# Minibinder edits against a bacterial PIN domain protein

The target was a bacterial protein containing a PIN domain, a fold commonly found in ribonucleases. Its site combined helical surface, an adjoining loop and a short strand, with hydrophobic side chains set among charged ones.

Target sequence: MGKKEKTLKTVVLDTNILVSALLFRGELSGIVDLWKKRKFIPLLSKETFEEFRAVLEYPKFSLTVEDIRVIIEEEVLPFFDIVDITDEIRGVCRDADDDKFISSAESASADLIVTGDMDLLDIGHYKSVKIISASAFLKMFPDG

Starting binder, 81 residues: NPNRPKSKAERLLIREVRELQRHLRRVAAAGFRPGDVRRAQRAVQNVRHKVEIARDLGRVPEAQVRRFRRQLDRIDRRLAQ

Predicted complex (target, then binder):
């Protein structure tokens, strides 16, 4: 009698992908459309959210406090899961600041990390978490 | 933002999160459906994080409060099954 739901992919987007998708018109803005259509579940941890928020505050983006509040309230909070890092991963990435993406994905048992960072892409995977480019990710959704 | 007045809806939401967390701790201690209880605890923690983020932005909008309350209700109903 009970009907099983399809299991959506859970995805960690690196900060540059997330900011680019939200702030600029281009192919990456298609990623926002996908999460708003609930085609996958995007993830943040407290640590990756703080980095994302800090990048939105960079003067070059010319965003007001109100602009940032609207982005977070309308594009992020309704769609993202905010997870705890329970298994801190260290020494995996060449840049130690990037270990938090691995830690977030592992702690949430995420399916994917999506990144443009060649150091992360060169890792390829960490346990069951695959690390792929934004273009490879978008190809998973040919009908949009 | 310790000096910002909280709305009534925001105060009730925070209370509901805390009450459900306490309830889930009691149910967990009783050994009831441990996998389902762990999933519920993670779901409530997700809501708590979102409330904390929204409060740090200066307010929790009424529409967002309603969305969070629906999520809590769904968690509670699934556990009751």
């Amino acid at each position: 009698m009970g009907k099983k739901e399809k299991t959506l992919k859970t995805v960690v987007l690196d900060t540059n992908i997330l900011v680019s998708a939200l702030l600029f018109r281009g192919e990456l803005s298609g990623i926002v459309d996908l999460w708003k259509k609930r085609k996958f579940i995007p993830l943040l941890s407290k640590e990756t959210f703080e980095e994302f928020r800090a990048v939105l505050e960079y003067p070059k983006f010319s965003l007001t406090v109100e602009d940032i509040r609207v982005i977070i309230e309308e594009e992020v909070l309704p769609f993202f899961d905010i997870v705890d890092i329970t298994d801190e991963i260290r020494g995996v990435c060449r840049d130690a600041d990037d270990d938090k993406f691995i830690s977030s994905a592992e702690s949430a048992s995420a399916d994917l990390i999506v990144t443009g960072d060649m150091d992360l892409l060169d890792i390829g995977h960490y346990k069951s978490v695959k690390i792929i480019s934004a273009s490879a990710f978008l190809k998973m959704f040919p009908d949009g | 933002n310790p000096n910002r007045p909280k709305s009534k809806a925001e105060r009730l939401l925070i209370r509901e999160v805390r009450e459900l967390q306490r309830h889930l701790r009691r149910v967990a201690a009783a050994g009831f459906r441990p996998g389902d209880v762990r999933r519920a605890q993670r779901a409530v923690q997700n809501v708590r994080h979102k409330v904390e983020i929204a409060r740090d932005l200066g307010r929790v909008p009424e529409a967002q409060v309603r969305r969070f309350r629906r999520q809590l209700d769904r968690i509670d109903r699934r556990l009751a099954q």

Nothing was tested at the bench: all structures were computed, and each ranking reflects a model's prediction of binding.

The starting binder met the target mainly through its second helix. Binder N46, H49 and K50 lay along target L77 to D84, while binder I53, D56 and L57 faced the target's helices. A script chose the edits, and each mutant was built from and compared with the incumbent, the best design up to that point.

## The face of the second helix

The mutant with K50E and D56E ranked far worse. Binder K50 had hydrogen-bonded to the backbone of target L77 and F80 and rested against L77 and I82, while binder D56 had formed a salt bridge with target R53. The model could not place the mutant reliably. Glutamate cannot donate hydrogen bonds to backbone carbonyls as lysine can, a plausible cause, although the edits were not separated.

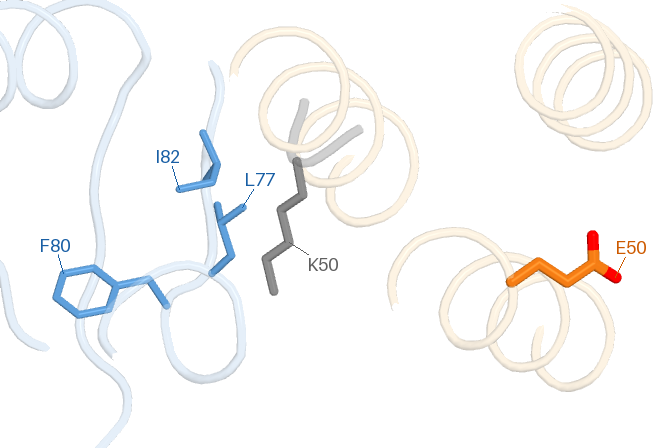
K50E laid onto the earlier pose near target L77, F80 and I82, with the old side chain gray, the new one orange and target residues blue. Only one of the repeated predictions is pictured each time, with dashes for its possible hydrogen bonds; the description keeps to bonds found in a majority of the models.

Combining I53W, L57R and P61N gave a mutant that ranked far worse. Binder I53 had sat against target F49 and L77, and binder L57 against R69 and I72; P61 had only grazed target E73. No dependable pose emerged. Added bulk or charge on this largely hydrophobic patch could have been responsible.

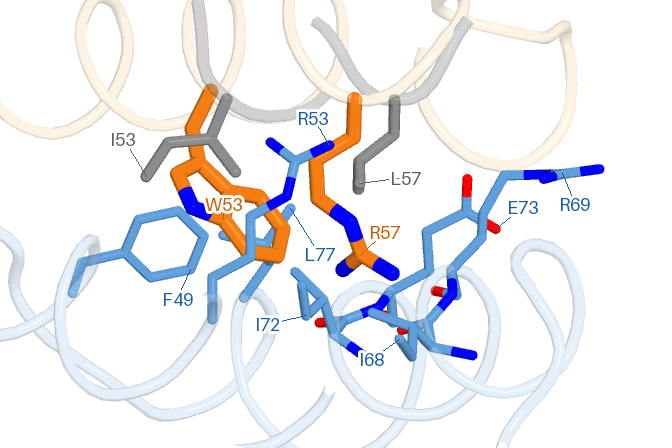
I53W and L57R laid onto the earlier pose, with target F49, R53, R69, I72 and L77 among the residues drawn.

With N46I, K50Y and R59E, the binder ranked far worse, and its placement was uncertain. Binder N46 had hydrogen-bonded to target D81 and the backbone of I82, which an isoleucine side chain cannot do. The lysine at 50 went too, whereas binder R59 had held no consistent contact. The blame could not be divided.

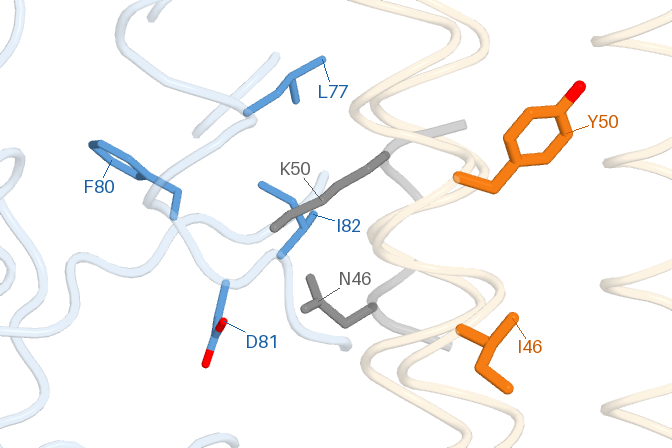
N46I and K50Y laid onto the earlier pose beside target L77, F80, D81 and I82.

K50Y alone ranked far worse. With no trustworthy pose, this one edit was enough to reproduce the preceding result. A rigid aromatic ring probably could not fit where the slender lysine had reached the backbone of target L77 and F80.

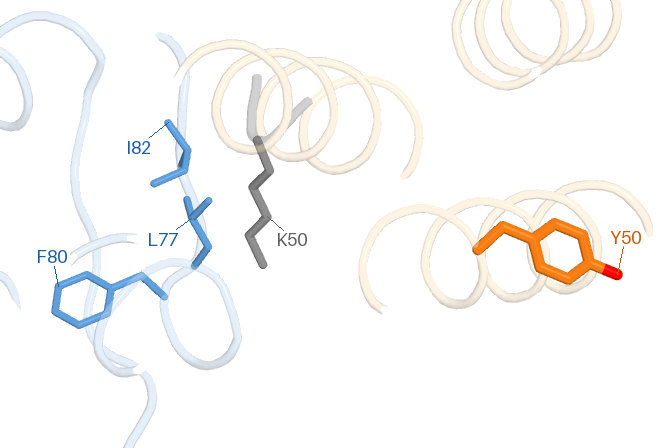
K50Y laid onto the earlier pose next to target L77, F80 and I82.

The single edit L57R also ranked far worse and left the binder without a settled position. Leucine had lain against target I72 and R69. Arginine would bring a positive charge to a hydrophobic contact right beside another arginine, which may explain the loss.

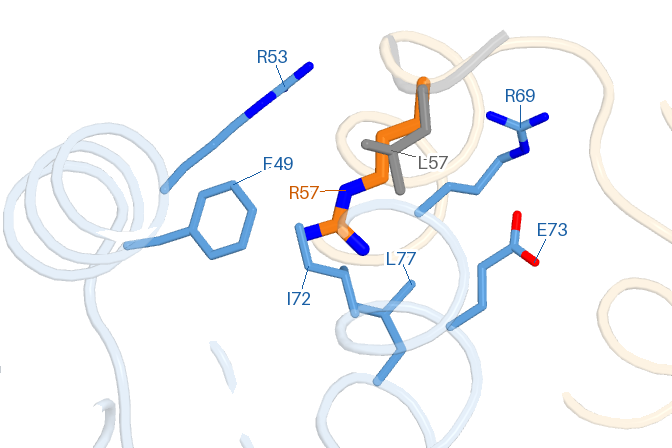
L57R laid onto the earlier pose, with target F49, R53, R69, I72, E73 and L77.

## Along the target's strand

The mutant carrying H49V, D56Q and Q64F ranked better and became the incumbent. Binder V49 kept histidine's contact with target I82 and added one with target K46, but gave up the hydrogen bond to D84. Q56 hydrogen-bonded to target R53 in place of the salt bridge. F64 made no lasting contact, where glutamine had brushed target E73 and L77.

Elsewhere, binder K50 lost its contact with I82, and the first helix engaged: binder K8 formed a salt bridge with target E74, and the backbone of binder A9 bonded to E73. No single edit could be credited.

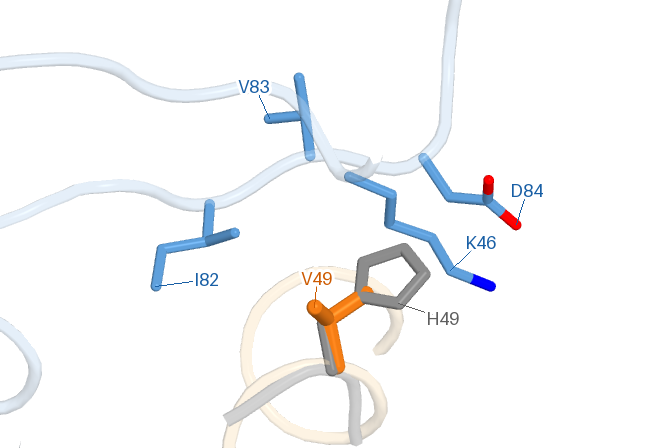
H49V beside target K46, I82, V83 and D84.

V49K together with K50Y ranked far worse. Binder V49 had touched target K46 and I82, and K50 had held the loop backbone; the mutant had no reliable pose. Since K50Y had already cost the starting design heavily, this said little about lysine at 49.

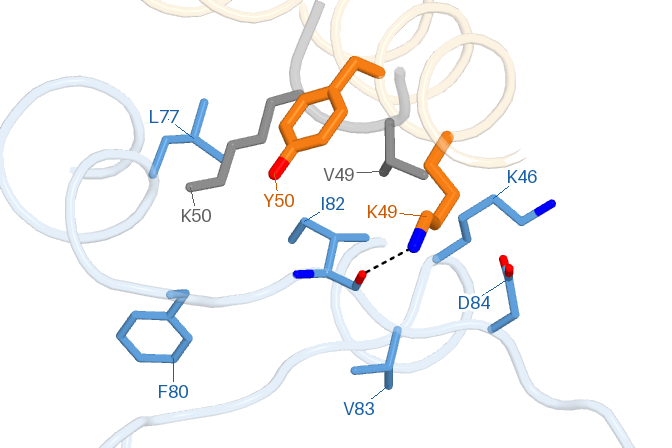
V49K and K50Y with target K46, L77, F80, I82, V83 and D84.

V49N ranked far better and was carried forward. Asparagine stayed against target I82 and gave up valine's contact with target K46, while hydrogen-bonding to both the I82 backbone and D84. Binder K50 also regained its contact with I82. A short amide probably suited this spot because it could pair with the strand's backbone, which neither histidine nor valine had done.

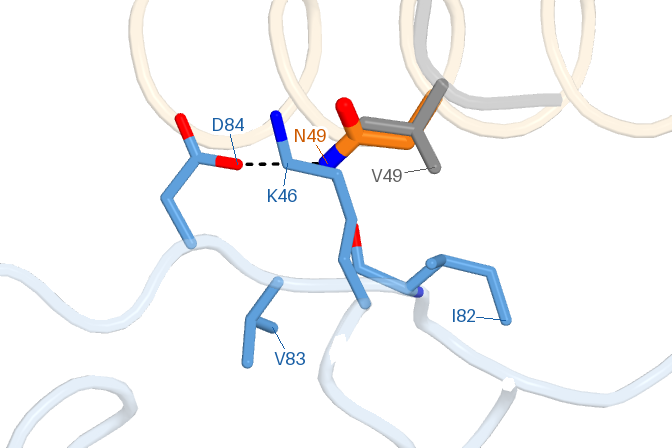
V49N beside target K46, I82, V83 and D84.

The combination of K8R, N46W and N49R ranked far worse, with no credible placement. Binder K8 had engaged target E73 and E74, and both asparagines had bonded to the backbone of target I82. Much larger residues may have crowded the strand, though the edit at 8 could also have contributed.

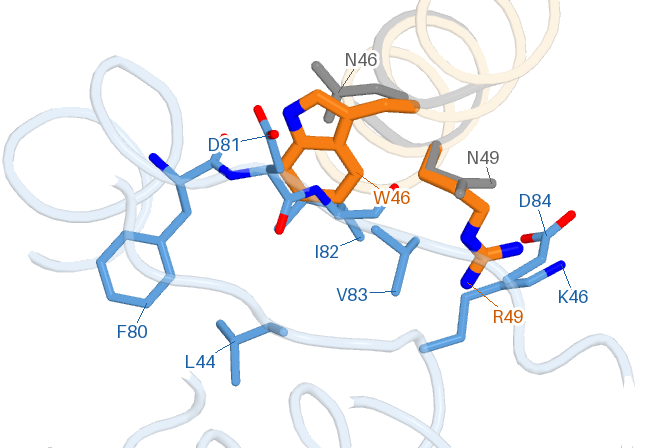
N49R and N46W laid onto the earlier pose, near target K46 and F80 through D84.

## The first helix and the rim of the interface

F64Q ranked far worse. Phenylalanine in the binder's third helix had made no persistent contact, and the restored glutamine only skimmed target E73 and L77. The larger changes lay elsewhere: binder K8 lost its backbone hydrogen bond to E73 and its packing against E73 and E74. New interactions of binder N46 with target D81 and binder E52 with target K46 did not compensate. Position 64 may have acted indirectly, by influencing how the first helix sat.

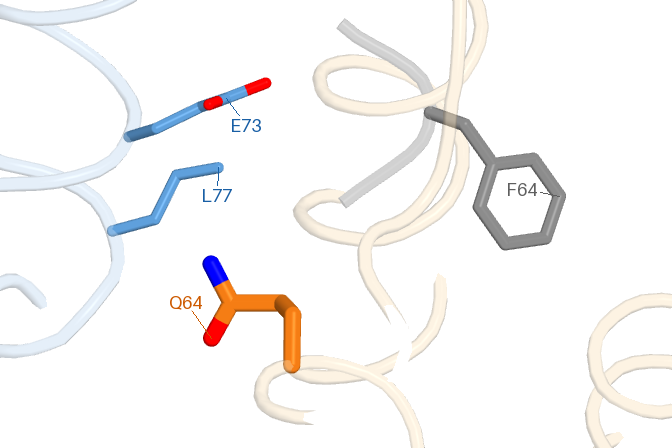
F64Q near target E73 and L77, with the old binder laid onto the new pose.

The A9F mutant ranked worse. Phenylalanine kept alanine's contact with target E73 and reached L77, but the backbone hydrogen bond to E73 disappeared. Binder K8 lost its own bond to E73 and its packing on E73 and E74. The larger side chain probably held the start of the helix away from the target.

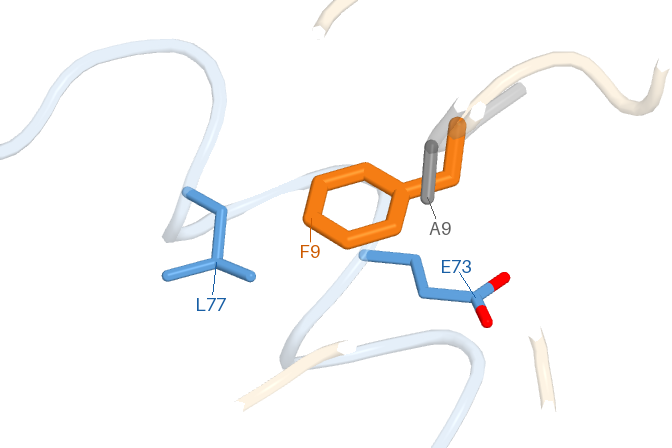
A9F beside target E73 and L77.

Q56D ranked about the same, so the incumbent kept its glutamine. The hydrogen bond to target R53 gave way to a marginal contact, and the original salt bridge did not return. That interaction seemed to contribute little in this background.

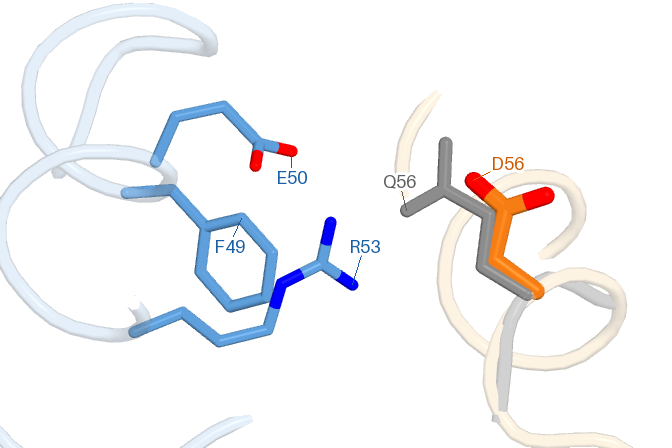
Q56D near target F49, E50 and R53.

Pairing E16M with F64Q produced a mutant that ranked better, and it became the incumbent. Binder E16 had only grazed target L77, M16 made no regular contact, and neither residue at 64 did. Because F64Q alone had ranked far worse on the same parent, E16M made the difference when glutamine occupied 64. The contacts did not explain why.

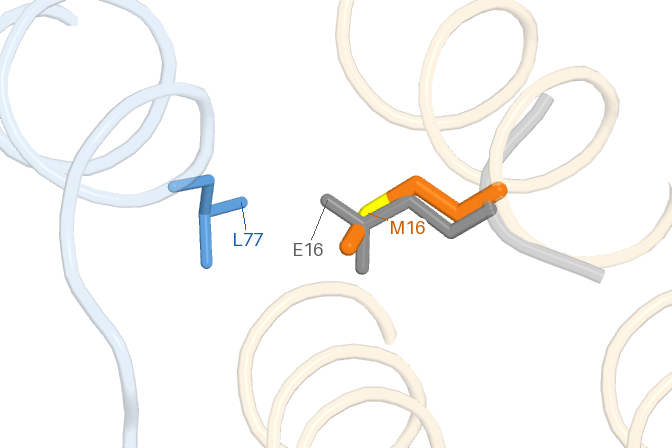
E16M near target L77.

## Across the helical patch, loop and strand

The mutant with N49S, Q56N and L57R ranked far worse. Binder N49 had bonded to target I82 and D84, Q56 to target R53, and L57 had lain against target R69, I72 and E73. The binder adopted a different pose in which none of the replacements kept a stable contact, so their separate effects were hidden.

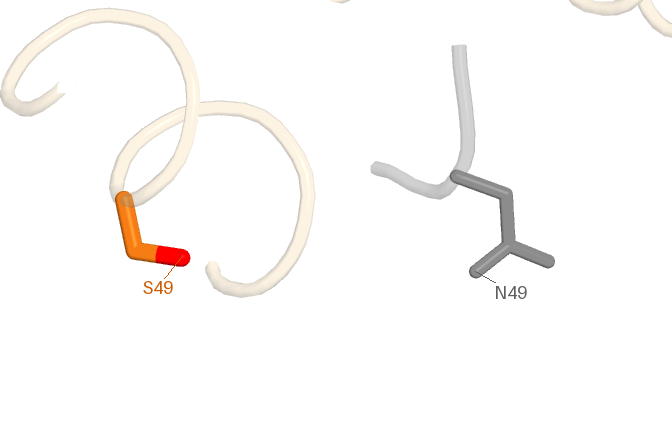
N49S with the old binder laid onto the new pose, where no target residue was close enough to draw.

N46F ranked far worse, and the model found no convincing pose. Asparagine had rested on target D81 and hydrogen-bonded to the backbone of I82. Phenylalanine offered bulk without a polar group, which probably suited the strand poorly. The earlier isoleucine and tryptophan fitted that reading, although both had come with other edits.

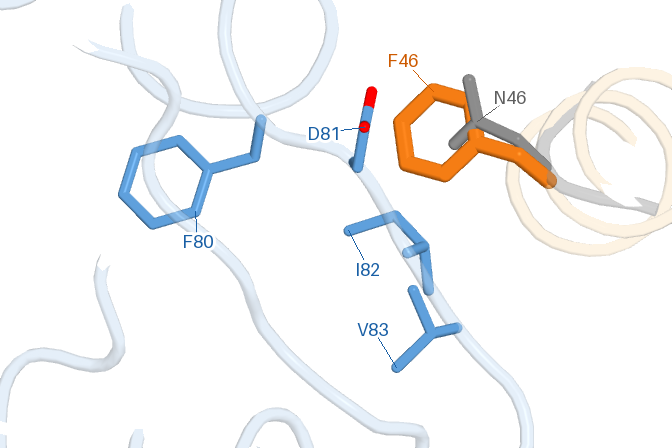
N46F laid onto the earlier pose beside target F80, D81, I82 and V83.

Together, A9K, Q56D and R59N ranked far worse. Binder K9 formed a salt bridge with target E73, but lost the backbone bond to it and came near the like charge of target R69. As with A9F, binder K8 lost packing and its backbone bond. D56 scarcely reached target R53, and binder N49 gained a contact with target K46.

In the incumbent, binder R59 had formed salt bridges with target E66 and E73, despite lying near R69; N59 merely brushed R69. Since Q56D had been neutral earlier, the edits at 9 and 59 were the likelier causes.

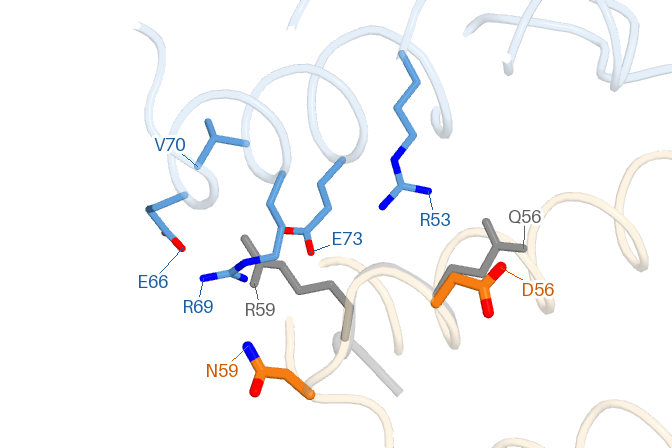
R59N and Q56D with target R53, E66, R69, V70 and E73.

L57R, made alone on this incumbent, ranked far worse. Leucine's packing against target R69, I72 and E73 vanished, and the binder moved to another pose where the arginine had no sustained contact. The changes accumulated since the start had not made this edit tolerable.

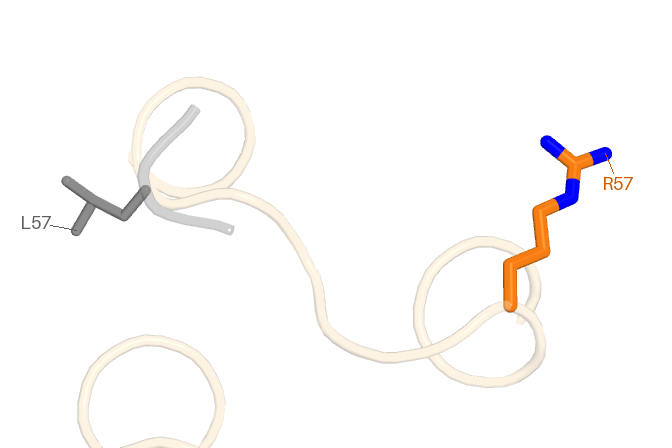
L57R with the old binder laid onto the new pose, where no target residue lay near enough to draw.

The mutant with K8E and K50N ranked far worse. Binder N50 retained lysine's backbone hydrogen bonds to target L77 and F80 and its packing on L77 and I82. E8, however, lost lysine's hold on target E73 and E74. The pose shifted: binder A9 left E73 and L12 left L77, while binder N49 and E52 picked up target K46. Repulsion between E8 and the target's glutamates was the likelier cause, though neither edit was tried alone.

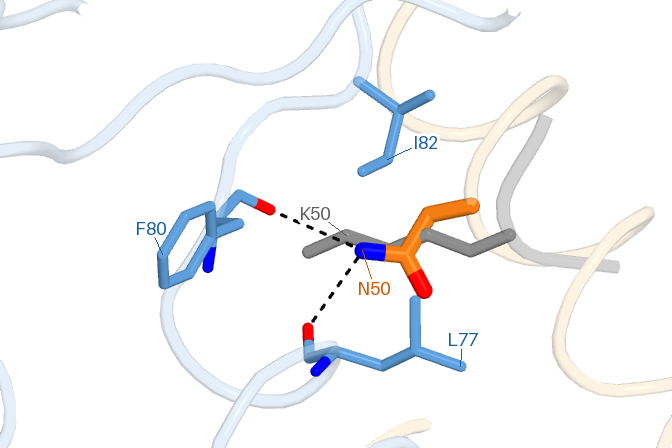
K50N beside target L77, F80 and I82.

K8Y, N46M and I53F in combination ranked far worse and yielded no reliable pose. They removed binder K8's salt bridge to target E74 and N46's hydrogen bond to the I82 backbone, and put a ring where binder I53 had fitted against target F49, L77 and I82. Any of these could have mattered.

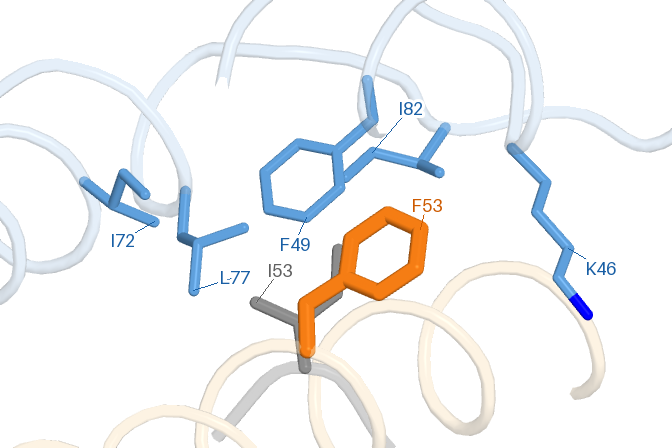
I53F near target K46, F49, I72, L77 and I82.

## The interface as a whole

The best design overall was the incumbent produced by E16M with F64Q. It ranked far better than the start and had a confidently predicted interface. Its net edits were E16M, H49N and D56Q, since position 64 had returned to glutamine.

Final binder: NPNRPKSKAERLLIRMVRELQRHLRRVAAAGFRPGDVRRAQRAVQNVRNKVEIARQLGRVPEAQVRRFRRQLDRIDRRLAQ

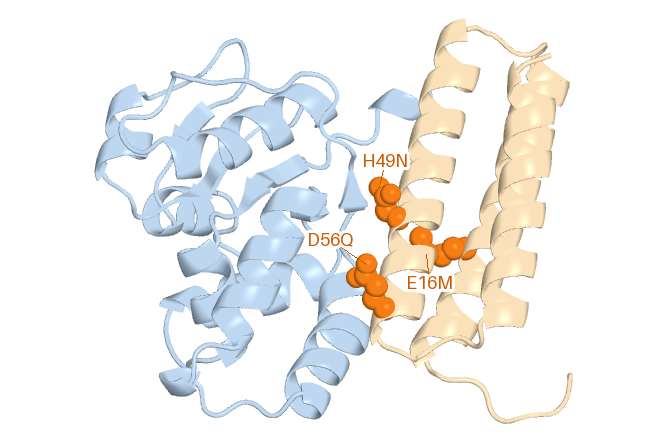
The whole final complex, with the target pale blue, the binder pale orange and side chains that differ from the start as orange spheres.

Along the target's strand, the predictions favored compact polar side chains: asparagine at binder 46 and 49, bonding to the I82 backbone, with binder N49 and Q45 also reaching D84. Asparagine at 49 was the clearest gain from a single edit. At binder 50 they favored lysine, a slender hydrogen-bond donor to the backbone of target L77 and F80. Asparagine made the same contacts there, but was never ranked on its own.

On the target's helices, the predictions favored aliphatic side chains, with binder I53 against target F49, L77 and I82, and L57 against R69, I72 and E73. Binder L12 added packing on target L77 and P78. The acidic patch of target E66, E73 and E74 was met by positive residues at binder 8 and 59, with a small alanine at 9 apparently letting the backbone approach E73. The evidence for keeping binder 8, 53 and 59 came from contacts and combined edits only.

Binder 56 accepted glutamine or aspartate, while 16 and 64 affected the ranking without steady contacts and are best judged together. The predictions argued most directly against phenylalanine at binder 9 or 46, tyrosine at 50 and arginine at 57.